# Designing a minibinder against cytidine deaminase

The target is cytidine deaminase from the Terrabacteria group.

Target sequence: MNDGIFKKEWLTEVLEAQSRAYTPYSNFNVGALLITEDDEYIYGANIENAAYPASICAERTALVSAYANNKKKFKAIVIVTDAPGPASPCGVCRQVMKELCHDEMPVYLTSKTGEVIKRTVDDLLPLGFSGKDMD

Starting binder sequence: SFKRMIQRKLDKARDEIYEVKRLFKSGKISEREFKREEHRLSQELISILREIIKGMPDDELEPYMQEVLALLN

Predicted structure:
């Protein structure tokens, strides 16, 4: 079983996820590959809306889909964008990951150059709001 | 050989990509048709990448993988 260490196959599958994006307004495609504890792949892609607050980022599509299918334990997430190099998730997606993923979970940031940068959920939103901050 | 087969697939995909882009730039296909072809060609390239990773030793795959990534860009 994979323990969250990056694999080249994850690059192919996150590119597949990216291909599913719906981006008629920006033409900026983001893919997310969420790897469950039992090594299943959950694909996410950004889905834009003309009412921009209704747009959903790739990471969120993967995570809410996972929860809707009763998959709640994750080993890693891989993110690919159209940026010329690895790019960090937006603030909303960082907060969603902070809520739904453990702090040490690997977040692999990629691009179509093939370069991969490893972060953790906590690296992307240190001291962020979570259920732990509530009384 | 396996490498020759992969290179033939890459050459064909490259030619198709350039042709689809040429047709779009010249106005001979619509934006909807271009997006459909772009998606189909991306799927073809991802399939080739899966074959490269499965079928080539790690020390030989890099230039083929980089060609696929460049074509997806």
């Amino acid at each position: 079983m994979n323990d969250g260490i990056f694999k080249k196959e994850w690059l192919t599958e996150v590119l597949e996820a990216q291909s599913r994006a719906y981006t008629p307004y920006s033409n900026f495609n983001v893919g997310a590959l969420l790897i469950t504890e039992d090594d299943e792949y959950i694909y996410g892609a950004n889905i834009e809306n003309a009412a921009y607050p209704a747009s959903i980022c790739a990471e969120r599509t993967a995570l809410v889909s996972a929860y809707a299918n009763n998959k709640k334990k994750f080993k890693a997430i891989v993110i690919v964008t159209d940026a010329p190099g690895p790019a960090s998730p937006c603030g909303v997606c960082r907060q969603v990951m902070k809520e739904l993923c453990h702090d040490e979970m690997p977040v692999y940031l990629t691009s179509k150059t093939g370069e991969v940068i490893k972060r953790t959920v906590d690296d992307l939103l240190p001291l962020g709001f979570s259920g732990k901050d509530m009384d | 050989s396996f490498k020759r087969m992969i290179q033939r697939k890459l050459d064909k995909a490259r030619d198709e990509i350039y042709e689809v882009k040429r047709l779009f730039k010249s106005g001979k296909i619509s934006e909807r048709e271009f997006k459909r072809e772009e998606h189909r060609l991306s799927q073809e390239l991802i399939s080739i990448l899966r074959e490269i990773i499965k079928g080539m030793p790690d020390d030989e795959l890099e230039p083929y993988m980089q060609e696929v990534l460049a074509l997806l860009n």

All structures and binding effects described here are computed, and however plausible they look, none has been measured.

Round 1. The Ile46Val, Leu49Glu, Asp58Asn and Leu72His variant is predicted to bind much more weakly than its parent, the starting design. In the parent, Ile46 rests on the target's Leu15 and Glu16 and Leu49 on its Thr12, while Asp58 grazes its Lys8 and the backbone of Leu72 hydrogen-bonds to its Lys112. The variant has no reliable bound structure. Putting a charge where leucine packed is one plausible cause.

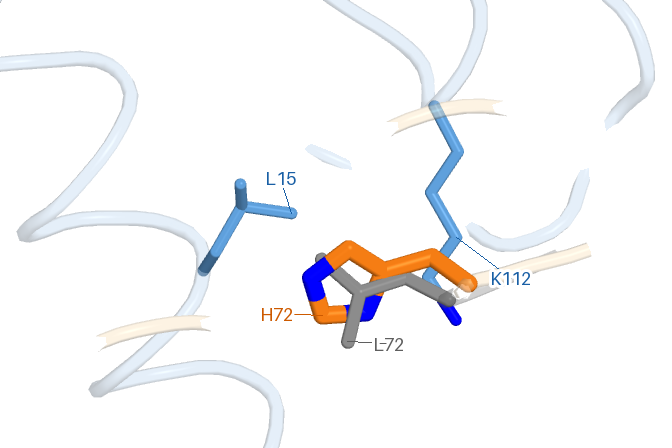
Leu72His near the target's Leu15 and Lys112, overlaid on the parent's pose, with the old side chain gray, the new one orange and target residues blue. Here and below, any dashes link polar atoms that lie close in one sampled model; the text counts only contacts that most of the models share.

Round 2. Relative to the parent, Ile46His with Ile53Arg seems to strongly disfavor complex formation. Both isoleucines lie on the binder's second helix, Ile53 covering the target's Lys8, Glu9 and Thr12. The variant cannot be placed with confidence, perhaps because these close-packed spots suit hydrocarbon better than bulky polar groups.

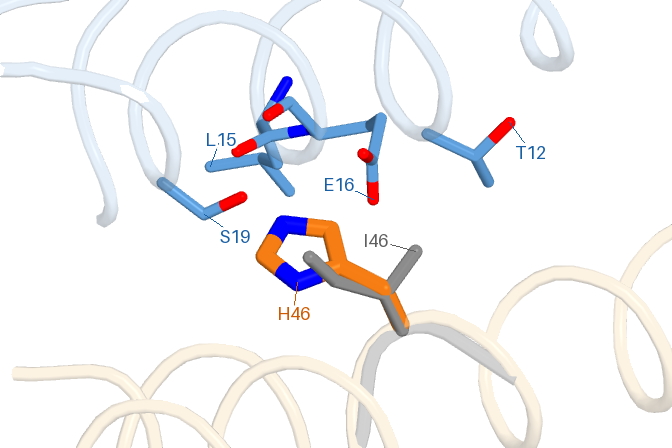
Ile46His overlaid on the parent's pose, with the target's Thr12, Leu15, Glu16 and Ser19.

Round 3. The predicted effect of Gln43Asn, Ile46Glu and Gln66His is that binding gets much weaker. The parent's Gln43 hydrogen-bonds to the target's Glu16 and Ser19, and its Gln66 to the backbone of the target's Thr113. No dependable pose emerges. The shorter asparagine may not reach, and Glu46 would bring a negative charge up against the target's Glu16.

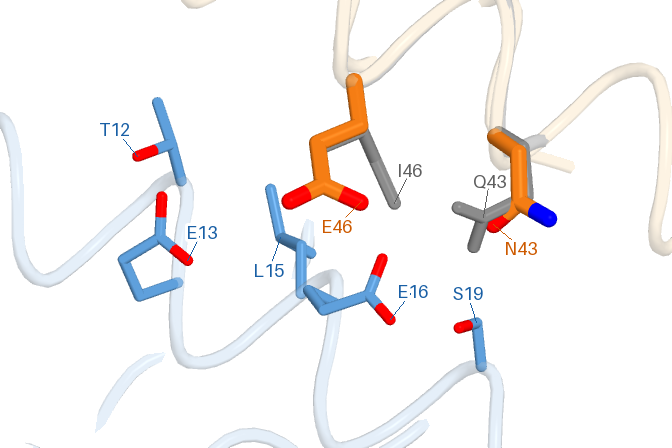
Ile46Glu and Gln43Asn overlaid on the parent's pose, near the target's Leu15, Glu16 and Ser19.

Round 4. The Leu49Lys and Asp58Glu variant is predicted to be a far weaker binder than the parent, and its position on the target is uncertain. Asp58 only brushes the target's Lys8, and glutamate keeps its charge. Suspicion therefore falls on replacing Leu49, which packs against the target's Thr12, with a charged residue.

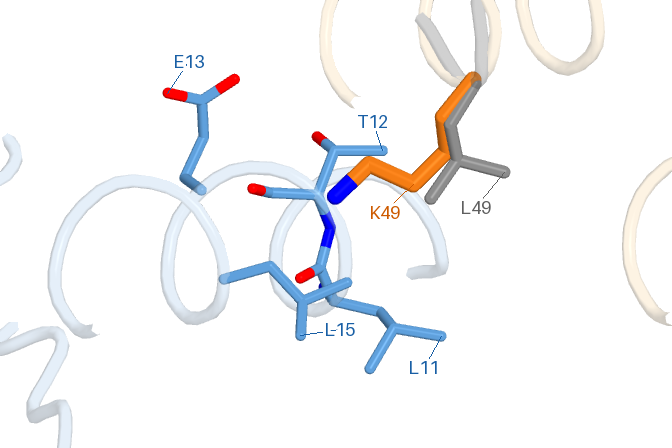
Leu49Lys overlaid on the parent's pose, with the target's Leu11, Thr12, Glu13 and Leu15.

Round 5. Relative to the parent, Gln43Lys, Ile53Val and Asn73Gln seem to favor complex formation. Lys43 keeps the hydrogen bond to the target's Ser19 and now makes a salt bridge with its Glu16, which may outweigh the nearby positive charge of its Arg20. Val53 holds on to the target's Lys8 and Glu9 but leaves Thr12. Gln73 lies against the target's Lys112, as asparagine did, and the binder's Leu69 joins it there. This variant becomes the parent.

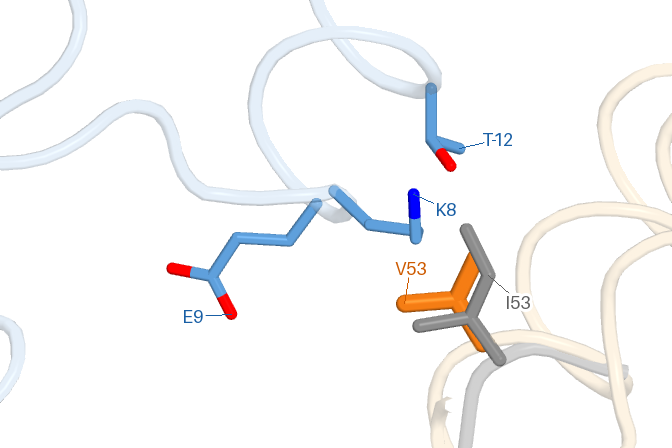
Ile53Val with the target's Lys8, Glu9 and Thr12.

Round 6. The expected effect of His39Ser, Lys43Tyr and Val53Glu is much weaker binding. No trustworthy complex is modelled. Serine shortens a side chain that rested on the target's Ser19, tyrosine cannot form the salt bridge to its Glu16, and Glu53 would sit beside its negatively charged Glu9. Any of these could contribute.

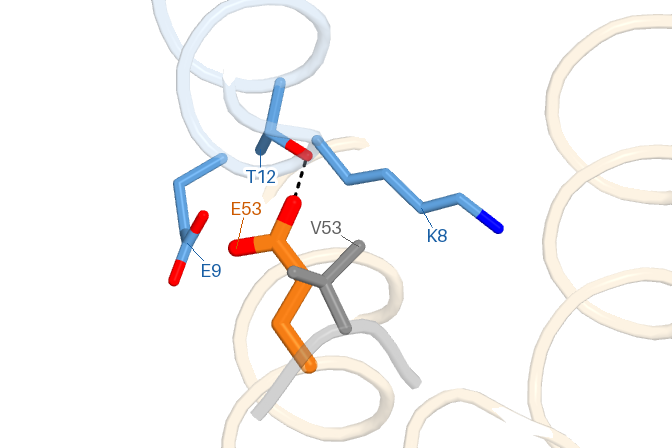
Val53Glu with the target's Lys8, Glu9 and Thr12.

Round 7. The Leu61Met, Glu62Ile and Leu69Phe variant, altered along the third helix, is expected to bind more weakly than the parent. Met61 still meets the target's Lys8, and position 62 makes no lasting contact before or after. Phe69 keeps leucine's contacts with the target's Leu11 and Lys112 and adds Thr113 and Gly114, but the binder's Ile46 comes off the target's Glu16. The larger ring may shift how the binder sits.

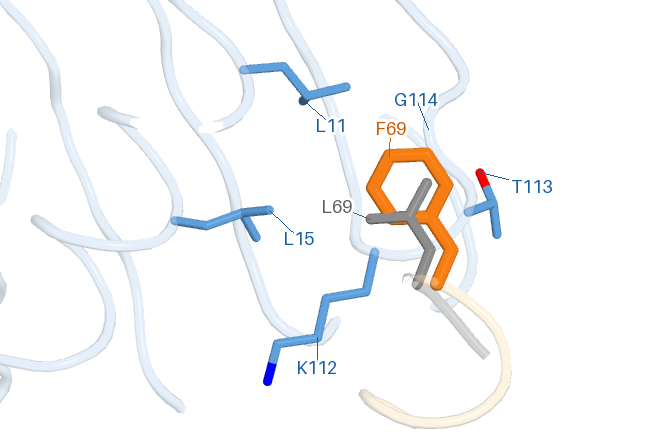
Leu69Phe with the target's Leu11, Leu15, Lys112, Thr113 and Gly114.

Round 8. Relative to the parent, Leu49Phe with Leu69Gln seems to work heavily against complex formation, leaving no credible pose. A ring at position 49 may crowd the target's Thr12, while glutamine puts a polar amide where leucine met the target's Leu11 and Lys112.

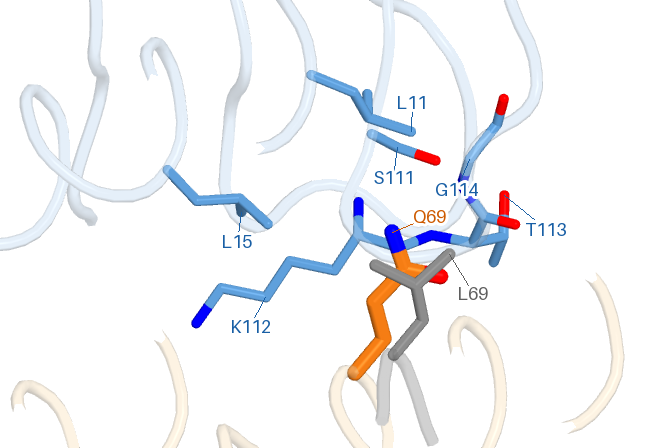
Leu69Gln with the target's Leu11, Leu15 and Ser111 through Gly114.

Round 9. The computed effect of Ser42Thr and Leu72Met is that binding gets stronger. On the second helix, Thr42 just reaches the target's Ser19, where serine had no stable contact. On the third, Met72 keeps leucine's packing against the target's Leu15 but drops Lys112. Flexible methionine may fit Leu15 better, though the contacts do not clearly explain the gain. Both changes are carried forward.

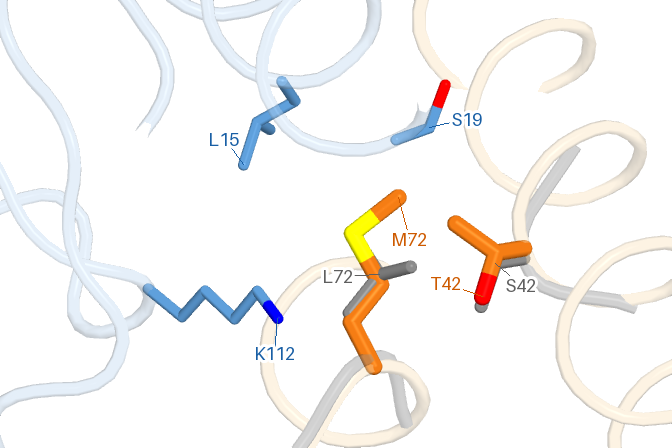
Leu72Met and Ser42Thr with the target's Leu15, Ser19 and Lys112.

Round 10. The His39Tyr, Leu49Val, Leu61Phe and Leu69Met variant is predicted to be a much weaker binder than the parent. Tyr39 only skims the target's Ser19, and Ile46 loses the target's Glu16. Yet Val49 adds the target's Leu15, Phe61 adds its Leu11, and Met69 settles on its Leu15 and Lys112, which leucine touched lightly. New polar bonds also form to the target's Lys8. These contacts do not account for so large a drop.

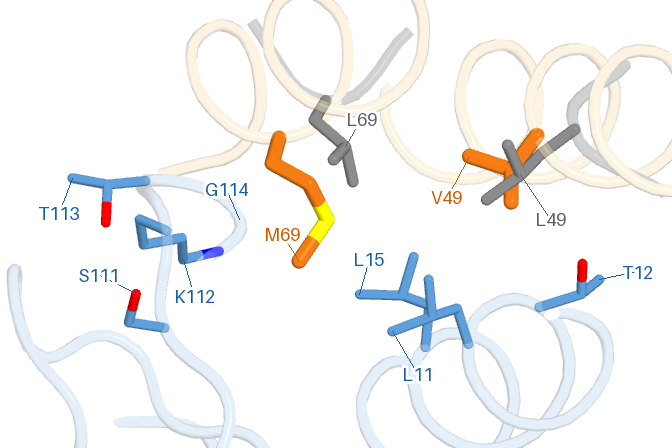
Leu69Met and Leu49Val with the target's Leu11, Thr12, Leu15 and Ser111 through Gly114.

Round 11. Relative to the parent, Arg4Asn, Ala13Val and Glu38Asp seem to leave complex formation essentially unaffected. Positions 4 and 13 are on the binder's first helix and 38 is on its second. None makes sustained contact with the target before or after, which probably explains the result. The parent is kept.

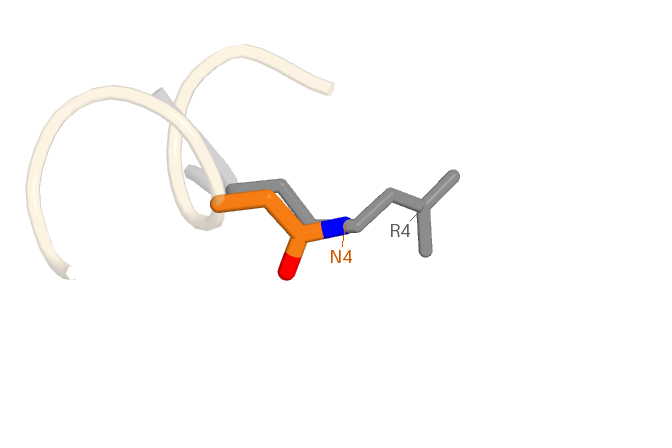
Arg4Asn, with no target residue near enough to be drawn.

Round 12. The predicted effect of Glu44Val, Leu61Ala, Glu62Asp and Glu67Arg is stronger binding. Ala61 gives up leucine's contact with the target's Lys8, and the binder's Asp58 now packs there. Asp62 keeps the salt bridge that Glu62 makes with that lysine in the current parent. Positions 44 and 67 remain out of steady contact. A smaller residue at 61 may let Lys8 settle among the acidic side chains, but no change is tested alone. This variant is the new parent.

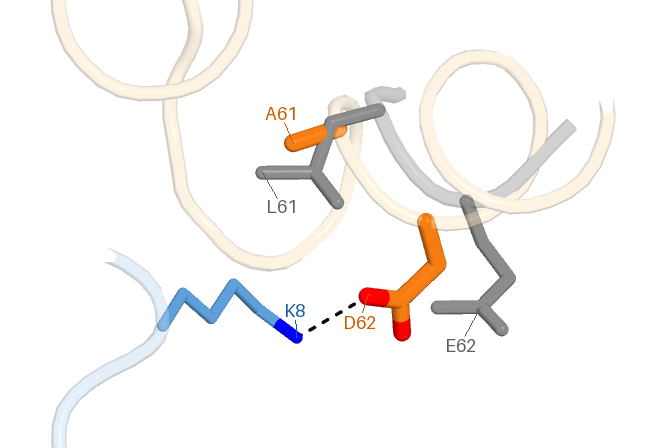
Glu62Asp and Leu61Ala with the target's Lys8.

Round 13. The Arg50Lys, Leu69Tyr and Met72Leu variant is modelled as a weaker binder than the parent. Like arginine, Lys50 packs against the target's Thr12 and pairs with its Glu13, and Leu72 stays on its Leu15. Tyr69 presses on the target's Lys112, Thr113 and Gly114, which leucine only grazed. Meanwhile Gln73 stops packing on the target's Lys112 and Ile46 leaves its Glu16, echoing round 7 and again suggesting that a ring at 69 displaces other contacts.

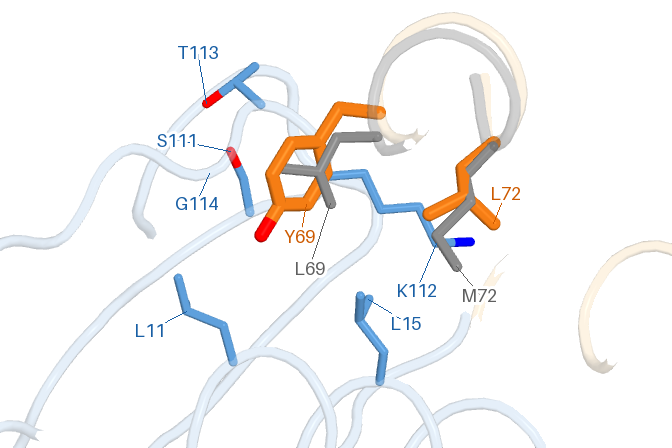
Leu69Tyr and Met72Leu with the target's Leu11, Leu15 and Ser111 through Gly114.

Round 14. Relative to the parent, Thr42Ile with Lys43Arg seems to disfavor complex formation. Ile42 touches the target's Ser19 as lightly as threonine did. Arg43 keeps the bonds to the target's Glu16 and Ser19 and even avoids the close approach to its Arg20, so the contacts offer no clear reason for the loss.

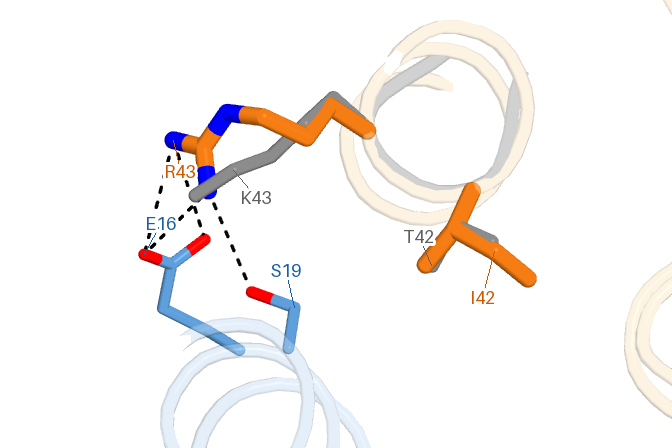
Lys43Arg and Thr42Ile with the target's Glu16 and Ser19.

Round 15. The expected effect of His39Val, Ile46Ser, Leu49Thr and Leu69Trp is that binding weakens greatly. No convincing pose is found. Ser46 and Thr49 remove much of the hydrocarbon that covered the target's Thr12, Leu15 and Glu16, while tryptophan may be too bulky beside its Lys112 loop.

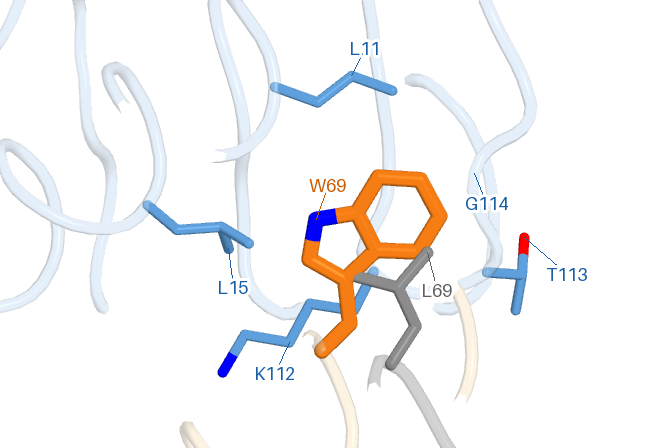
Leu69Trp with the target's Leu11, Leu15, Lys112, Thr113 and Gly114.

Round 16. The Leu49Phe, Asp62Ser and Met65Leu variant is expected to bind far more weakly than the parent, and has no well-defined placement. Serine cannot keep the salt bridge from Asp62 to the target's Lys8, and branched leucine may fit that lysine less well than Met65. Phe49 could also crowd the target's Thr12, as suspected in round 8.

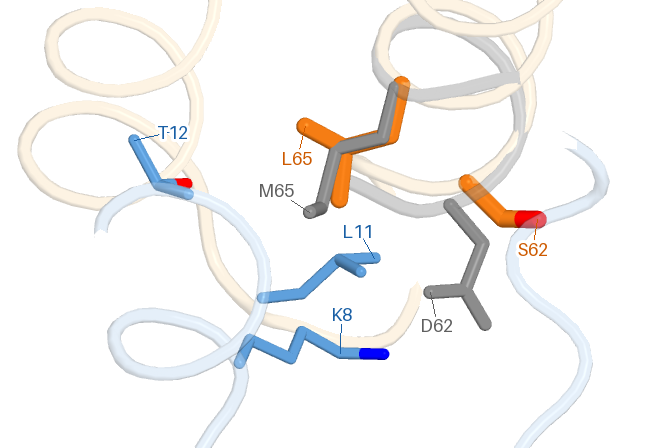
Asp62Ser and Met65Leu overlaid on the parent's pose, with the target's Lys8, Leu11 and Thr12.

Round 17. Relative to the parent, Met65Ile with Leu69Asn seems to strongly disfavor complex formation. Ile65 still packs against the target's Lys8, and Asn69 gains a hydrogen bond to the backbone of its Lys112. However, the binder's Gln66 and Gln73 lose their hydrogen bonds to the backbone of the target's Thr113 and Lys112, respectively. The new bond apparently does not make up for the old ones.

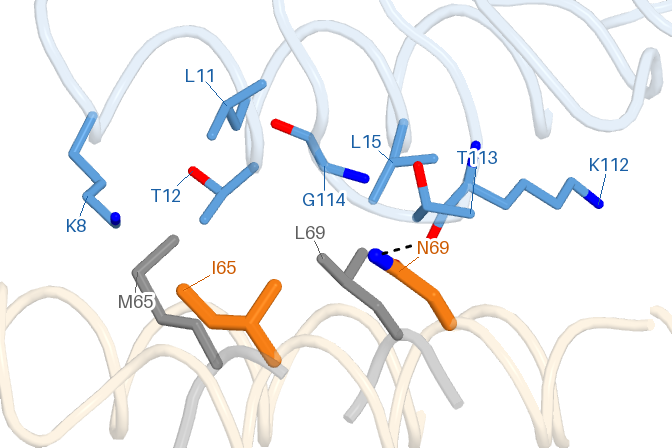
Leu69Asn and Met65Ile with the target's Lys8, Leu11, Leu15, Lys112 and Thr113.

Round 18. The computed effect of Lys43Arg and Arg50Lys is weaker binding. Arg43 retains the bonds to the target's Glu16 and Ser19, while Lys50 keeps its contacts with the target's Thr12 and Glu13 and adds a salt bridge to Glu16. The contacts do not explain the decline, but preserving charge is evidently not enough.

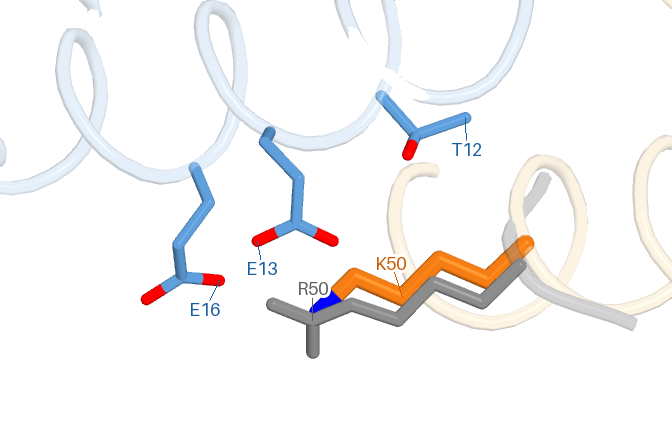
Arg50Lys with the target's Thr12, Glu13 and Glu16.

Round 19. The Arg50Gln and Asp58Leu variant is predicted to be a much weaker binder than the parent. Glutamine cannot form arginine's salt bridge to the target's Glu13, and leucine removes a negative charge beside its Lys8. Losing either attraction might explain why no reliable complex is modelled.

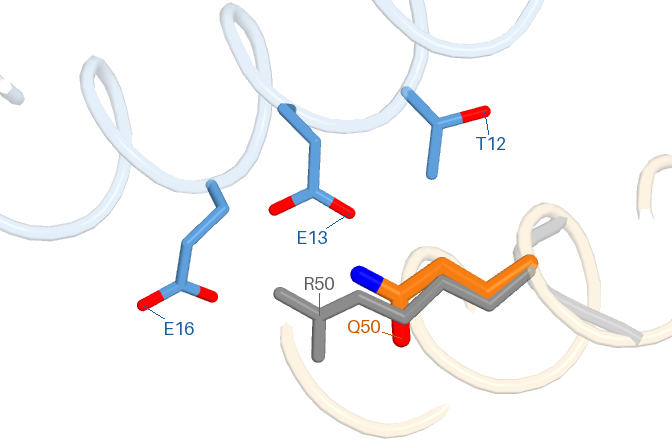
Arg50Gln overlaid on the parent's pose, with the target's Thr12, Glu13 and Glu16.

The best design overall comes from round 12 and includes the changes from rounds 5 and 9. It is predicted to bind much more strongly than the starting design, with a confidently modelled interface.

Final binder sequence: SFKRMIQRKLDKARDEIYEVKRLFKSGKISEREFKREEHRLTKVLISILREIVKGMPDDEADPYMQRVLALMQ

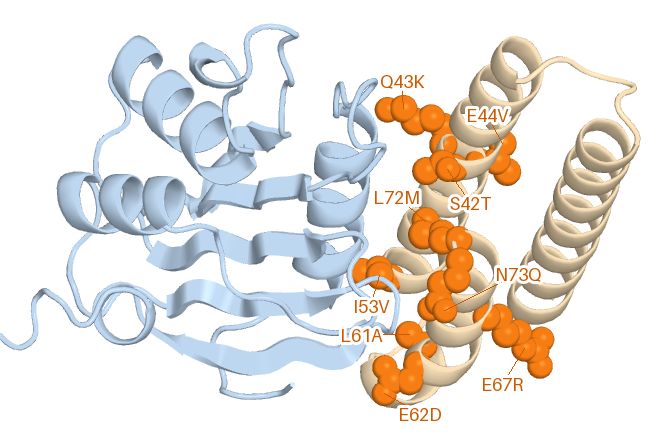
The final complex, with the target pale blue, the binder pale orange and side chains that differ from the start shown as orange spheres.

What does this target want? Changes always came in groups, so preferences at single positions are inferences. The predictions favor a nonpolar strip against the target helix running from Lys8 to Arg20: binder Ile46 on Leu15 and Glu16, Leu49 on Thr12, Val53 on Lys8 and Glu9, Met65 on Lys8, and Met72 on Leu15. Every variant that replaces Ile46 or Leu49 fares much worse, even when the replacement is nonpolar.

Around that strip, they favor complementary charges: binder Lys43 for the target's Glu16, Arg50 for its Glu13, and Asp58 and Asp62 near its Lys8, with a small alanine at 61. The binder's Gln66 and Gln73 supply amides that hydrogen-bond to the target's backbone at Thr113 and Lys112.

The predictions argue against charged residues within the strip, exchanging lysine and arginine at 43 and 50, and replacing Leu69 with aromatic or polar side chains. Several variants gain contacts and are still predicted to bind more weakly, so a new contact is worth judging by what it displaces.